# Mutating a nanobody against a ribosomal subunit interface protein

The target was the ribosomal subunit interface protein of a Candidatus Parcubacteria bacterium, possibly a single domain of it.

Target sequence: MKIKFEKKYLNINPEQFMQREAGYAHIHSHHTNKYSFVRRMTRDHYPRFHVYVKSNDEMIEIDLHLDQKQTSYEGNHAHNAEYEGEQVEQEVARLKGLLNEIYKRQK

Starting nanobody, numbered sequentially along the chain: QVQLQESGGGLVQAGGSLRLSCAASGRLSSINAMGWFRQAPGKEREFVATIFRSSGSTYYTDSVKGRFTISRDNAKNTVYLQMNSLKPDDTAVYYCAAASDPFATVERTSDYDYWGQGTQVTVSS

A model of the two together, with the target as the first chain:
């Protein structure tokens, strides 16, 4: 699920936002050589929220999904990475709330 | 307090083109993005394209990239969807939508506050 907003409305550093405001840990994938952000839902490594951020001169994008613990059954593979669903929707709402709080402080 | 009125739907042969228009009226200063969704019979309403009002940044669903172009005329408060290389799978009711939430997930119907009545597009094989 992707949150997209204009820098004209709110110009922030999305990496600092994820770490300092949203409580995500910065991680690096050696396989893809890409950096991302995770927040665990429990003491276990999974399930966890997983975020990639992008920005250009005009826009910021926060791309969120939920990583599920994989099972051995093929039918259960559909639940291992969720881009939609109640948990993803609640986390999107939490992130939007934090963005609005930052916007109010900058006024 | 925003009204959206679509126009330009109709019947067209596969490979043809059609341009949809969405005229917006009312309290437009609160609108951050406008877009198009479509609904085929027996399916849920799906994202087609959106344009951010201030930046003009555009986003498309994969199945329409390179064929459809969303554009705007801010003087007329109108958003257009130019649909080229139409396929029978593009047959649907097309809805214009507007979002006031500046932090929208633009692919999701729930993030759009205002909707038009829909216009039918039928692509014959």

All structures, and all judgments of whether a mutation raised, lowered or preserved binding, were computed rather than measured.

Round 1. The mutation S55T replaced a CDR2 serine that lay against target E6 and E58 and made hydrogen bonds to E6, including through the backbone. Our calculations indicated that it disfavored complex formation, and the starting nanobody remained the working design. T55 kept the serine's contacts, but a backbone hydrogen bond between binder F103 and target K96 disappeared. Threonine's extra methyl group may have fitted poorly, although the local contacts showed no fault.

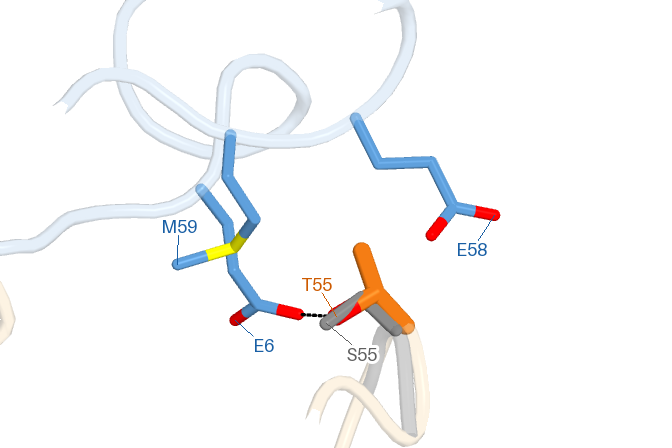
Binder S55T near target E6, E58 and M59, with the old side chain gray, the new one orange and target residues blue. Here and below, any dashes link polar atoms that lie close in one sampled model; only those that persist from model to model count as bonds in the text.

Round 2. F52H changed a CDR2 ring resting on target K4, E6 and M59, while D111L removed a CDR3 salt bridge to target K96. Following these mutations, the nanobody was predicted to bind far less tightly, and both were dropped. No reliable bound structure emerged. A more polar ring and a missing charge were both plausible causes, and this round could not separate them.

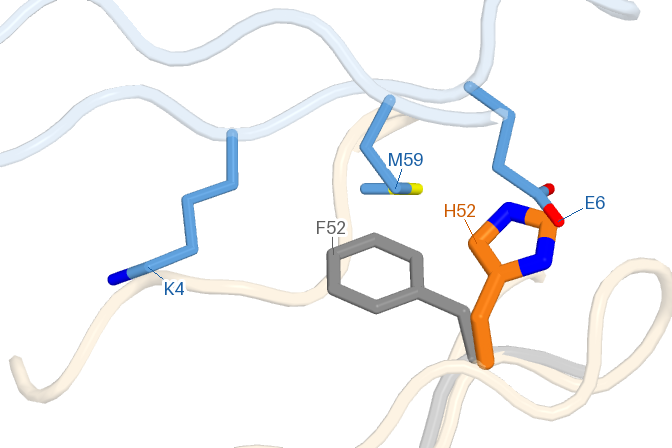
F52H beside target K4, E6 and M59, with the variant laid onto the earlier design's pose.

Round 3. A104S altered a CDR3 residue whose backbone was hydrogen-bonded to that of target K4. The variant was expected to keep about the same affinity and was not adopted. S104 preserved the bond, and binder F103 gained a contact with target K96. A bond between backbones needs no particular side chain, which probably explained the tolerance.

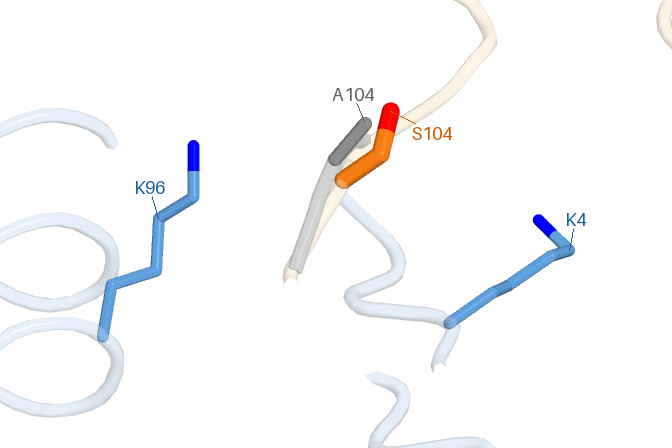
A104S with target K4 and K96.

Round 4. S55K put a long, positive side chain in place of the serine that bonded to target E6 and touched E58. Grafting it onto the working design greatly loosened the predicted grip, so serine stayed. The variant could not be placed on the target with confidence. Lysine might seem a natural partner for nearby glutamates, but together with round 1, this suggested that a small, well-fitted hydroxyl group mattered more here than opposite charge.

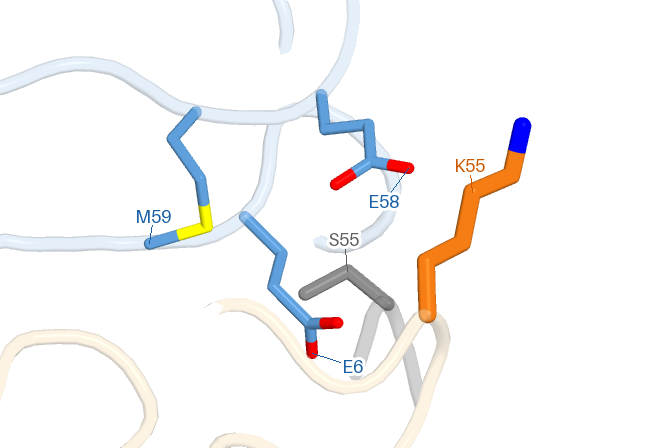
S55K with target E6, E58 and M59.

Round 5. T105R replaced a CDR3 threonine lying along target M1, K2 and I3. In this variant, the modelled interaction was roughly preserved, and the working design did not change. R105 touched target M1 and V92 but brought its positive charge close to K96. Binder F103 exchanged its backbone hydrogen bond with K96 for a packing contact. The new contacts may have offset the repulsion and the lost ones.

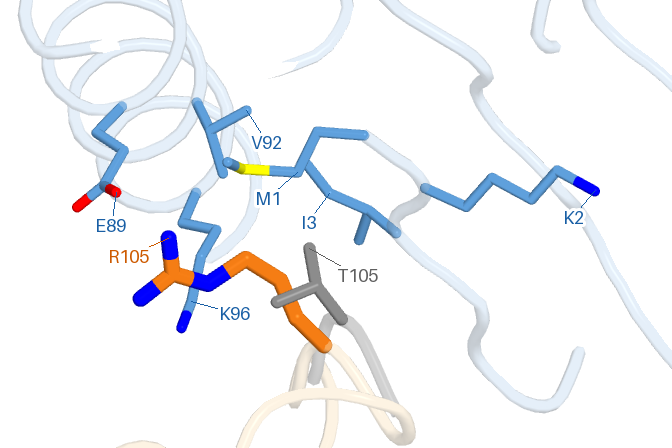
T105R among target M1, K2, I3, E89, V92 and K96.

Round 6. D101R and R108P each removed a CDR3 salt bridge: D101 had paired with target K96, and R108 with target E89 while also touching M1. With the binder so modified, its computed affinity held about steady, and neither mutation was kept. R101 only grazed target N100 and Y103, and P108 only grazed K96. Binder F103 lost its contacts with target Y9 and L10 and its hydrogen bond to K96. Meanwhile, binder S54 met target Y9, binder S55 met target M59, and binder P102 formed a backbone hydrogen bond with target E6. These gains may have compensated, so the bridges were not necessarily worthless.

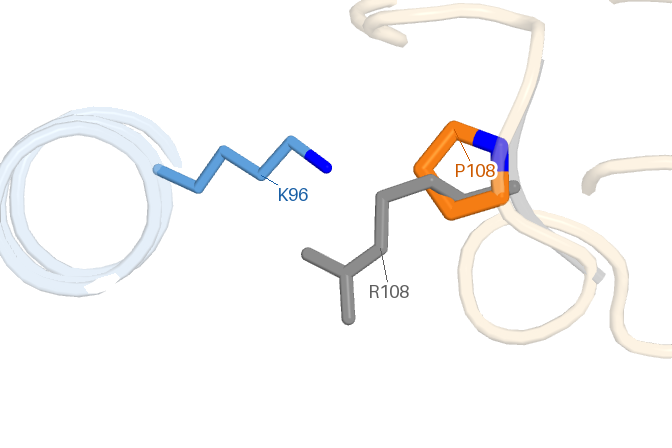
R108P near target K96, with the old binder laid onto the new pose.

Round 7. F52R replaced the ring on target K4, E6 and M59, and T105V removed the hydroxyl group from the residue beside target M1, K2 and I3. Our calculations indicated that the pair strongly disfavored complex formation, and it was discarded. No dependable pose was found. Since position 105 had tolerated arginine, suspicion fell more on the lost ring and the new positive charge near K4, though neither mutation was isolated.

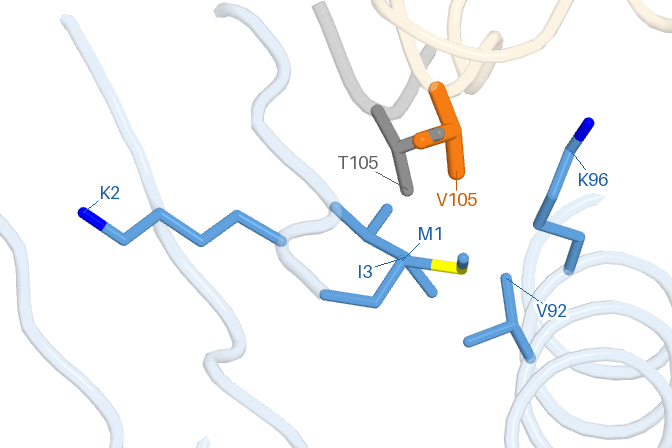
T105V with target M1, K2, I3, V92 and K96.

Round 8. P102L changed a CDR3 proline touching target Y9, and V106I lengthened a valine resting on target K4. Following these mutations, the nanobody was predicted to bind far more tightly, and it became the working design. L102 touched both Y9 and Y103 of the target, while I106 stayed on K4. Binder F103 shifted from target Y9 to Y103 and lost its backbone hydrogen bond to K96. Leucine plausibly filled space between the tyrosines, and isoleucine may have covered more of the lysine's hydrocarbon stem, but the credit belonged to the pair.

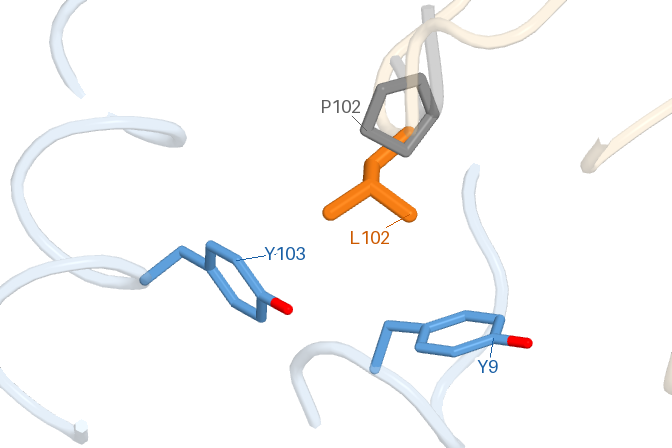
P102L with target Y9 and Y103.

Round 9. L102Y replaced the leucine contacting target Y9 and Y103, and E107R reversed the charge of a CDR3 residue salt-bridged to target K4. The variant was expected to lose much of its affinity and was set aside. Its position on the target was uncertain. Arginine could have repelled K4, tyrosine could have crowded the target's rings, or both.

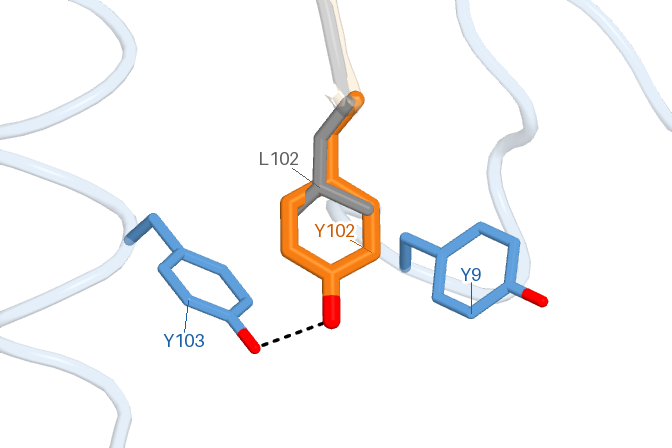
L102Y with target Y9 and Y103.

Round 10. D111I exchanged the aspartate paired with target K96 for a branched hydrocarbon side chain. Grafting it onto the working design loosened the predicted grip severely, and aspartate was retained. No trustworthy complex was obtained. This lone mutation suggested that the charged partner for K96, or aspartate's role in shaping the loop, was important, and that D111L could have sufficed for the loss in round 2.

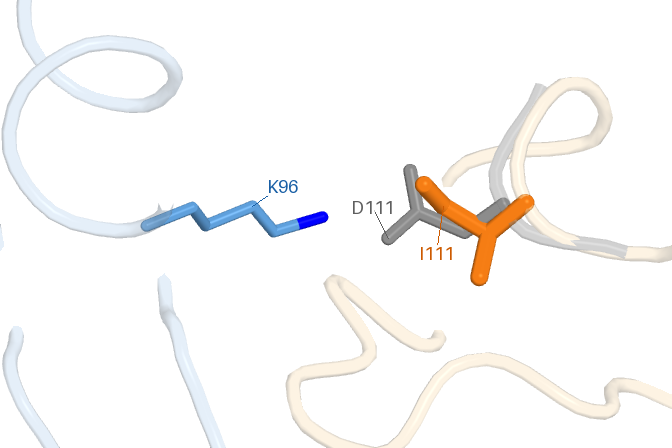
D111I with target K96.

Round 11. S55T and A104S were now combined, at the serine contacting target E6 and E58 and the alanine bonded to the backbone of target K4. In this variant, the modelled interaction was greatly weakened, and the pair was rejected. Both new residues kept the old contacts, which therefore did not explain the result. S55T had been unfavorable alone and A104S neutral, but on an earlier design, so their shares of this larger loss remained unknown.

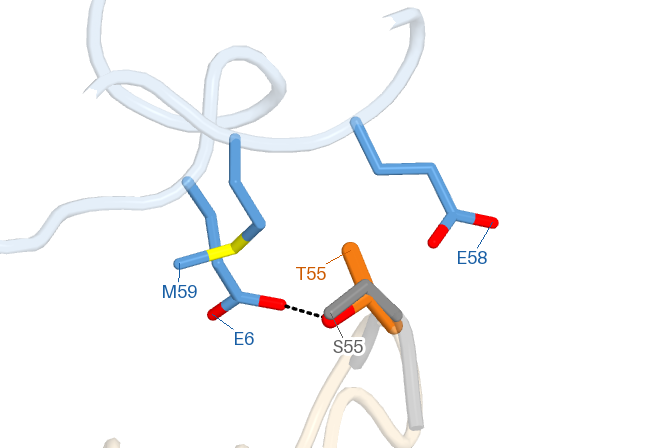
S55T with target E6, E58 and M59.

Round 12. R108K substituted one positive residue for another at the position touching target M1 and bridging to E89. The binder's computed affinity held about steady through this change, and arginine stayed. K108 kept the salt bridge and the M1 contact, though it no longer nestled against E89. Either positive group apparently served.

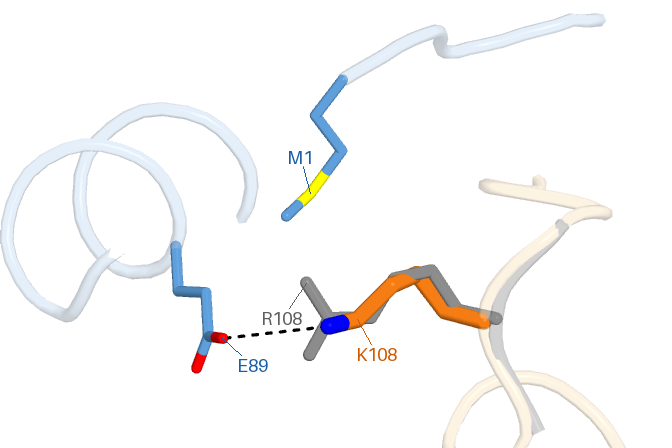
R108K with target M1 and E89.

Round 13. A99I enlarged a CDR3 alanine that had no persistent contact with the target. Our calculations indicated that it favored complex formation, and it joined P102L and V106I in the working design. I99 made no lasting target contact either, but the backbone hydrogen bond between binder F103 and target K96 returned. The larger side chain may have braced the loop from within the nanobody.

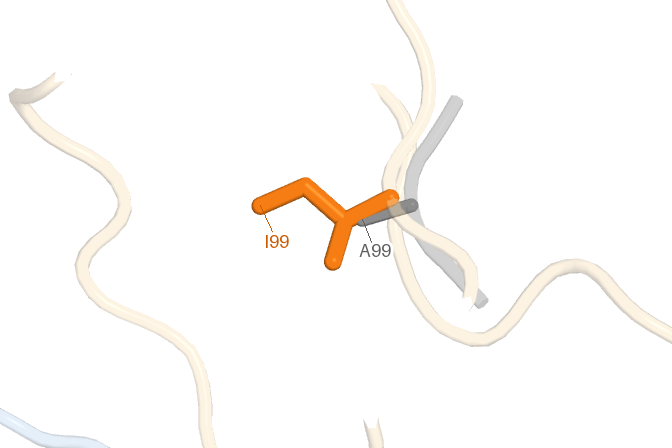
A99I, with no target residue close enough to be drawn.

Round 14. L102W placed a large aromatic group where leucine touched target Y9 and Y103. Following this mutation, the nanobody was predicted to bind less tightly, so leucine remained. W102 reached the same tyrosines, and the contacts alone gave no reason for the decline. A rigid, bulky ring perhaps fitted them less well than leucine did.

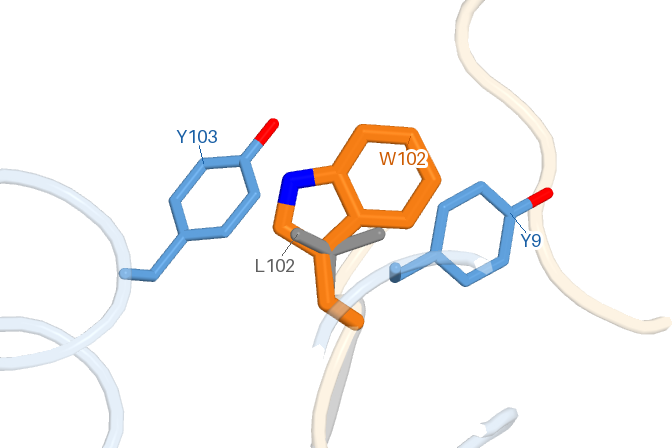
L102W with target Y9 and Y103.

Round 15. Y59I removed a CDR2 ring lying on target K4, and L102E put a negative charge in place of the leucine at target Y9 and Y103. The variant was expected to suffer a large loss of affinity and was not carried forward. No convincing pose was found. Reduced cover for K4 and the cost of burying a carboxylate between aromatic rings could each have contributed.

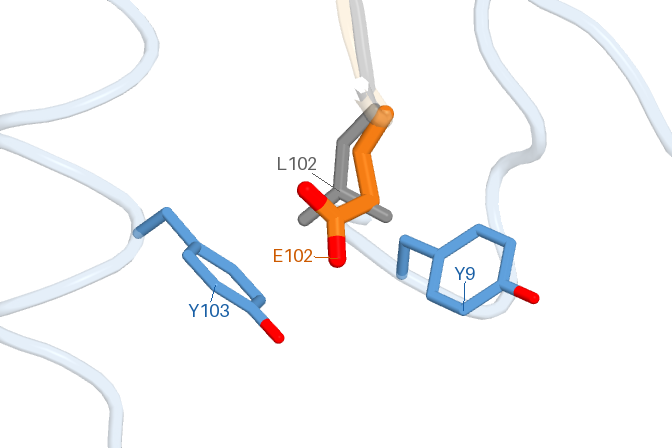
L102E with target Y9 and Y103.

Round 16. F52D replaced the phenylalanine on target K4, E6 and M59 with a short acidic residue. Grafting it onto the working design sharply loosened the predicted grip, and phenylalanine stayed. The complex could not be modelled with confidence. Aspartate probably lost the nonpolar contact with M59 and may have repelled E6. A need for a hydrophobic ring would also fit the histidine and arginine variants, although those carried other mutations.

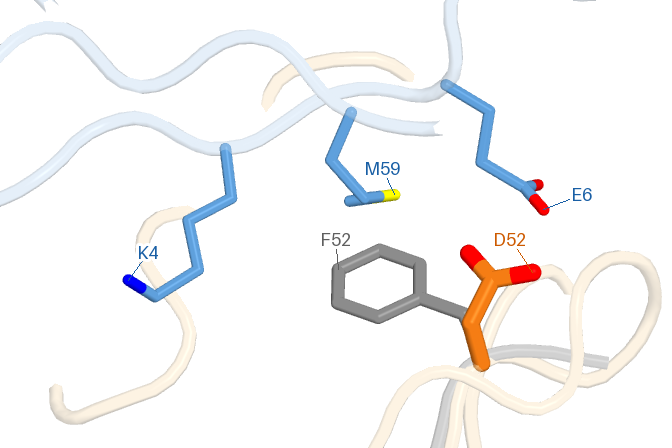
F52D beside target K4, E6 and M59, with the variant laid onto the earlier design's pose.

The best design overall was that of round 13, carrying A99I, P102L and V106I. It was predicted to bind far better than the starting nanobody, through a confidently modelled interface.

Final sequence: QVQLQESGGGLVQAGGSLRLSCAASGRLSSINAMGWFRQAPGKEREFVATIFRSSGSTYYTDSVKGRFTISRDNAKNTVYLQMNSLKPDDTAVYYCAAISDLFATIERTSDYDYWGQGTQVTVSS

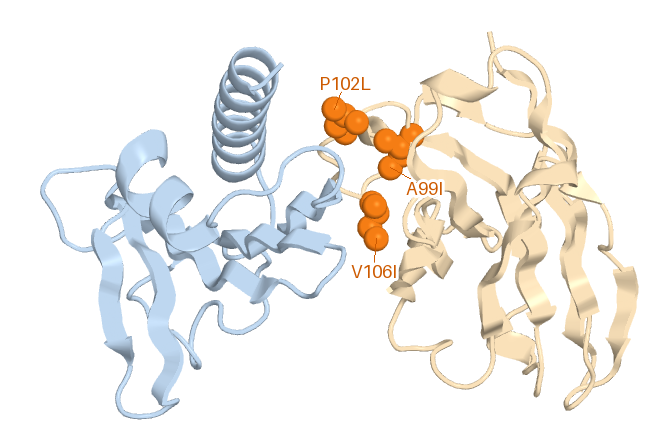
The whole final complex, with the target pale blue, the binder pale orange and the side chains that differ from the start as orange spheres.

The predictions favored a binder that gripped the target's first strand and the neighboring helix. On the strand, binder A104 bonded to the backbone of target K4, while binder F52, Y59 and I106 covered that lysine and binder T105 touched target M1 and I3. Position 52 appeared to need a hydrophobic ring, and position 55 a small serine bonded to target E6. Binder F103, never mutated, lay against target F5, L10, L99 and N100. Beside it, medium-sized leucine was preferred at 102, against target Y9 and Y103, and isoleucine at 99 seemed to support the loop. Along the helix, the models favored aspartate at binder 111 for target K96, whereas binder 108 met target E89 about equally well as arginine or lysine and was less demanding. The substitutions to avoid, by these predictions, were polar or charged residues at 52, larger ones at 55, tryptophan at 102 and hydrocarbon side chains at 111. Tyrosine or glutamate at 102, isoleucine at 59 and arginine at 107 were also suspect, but were tested only in pairs.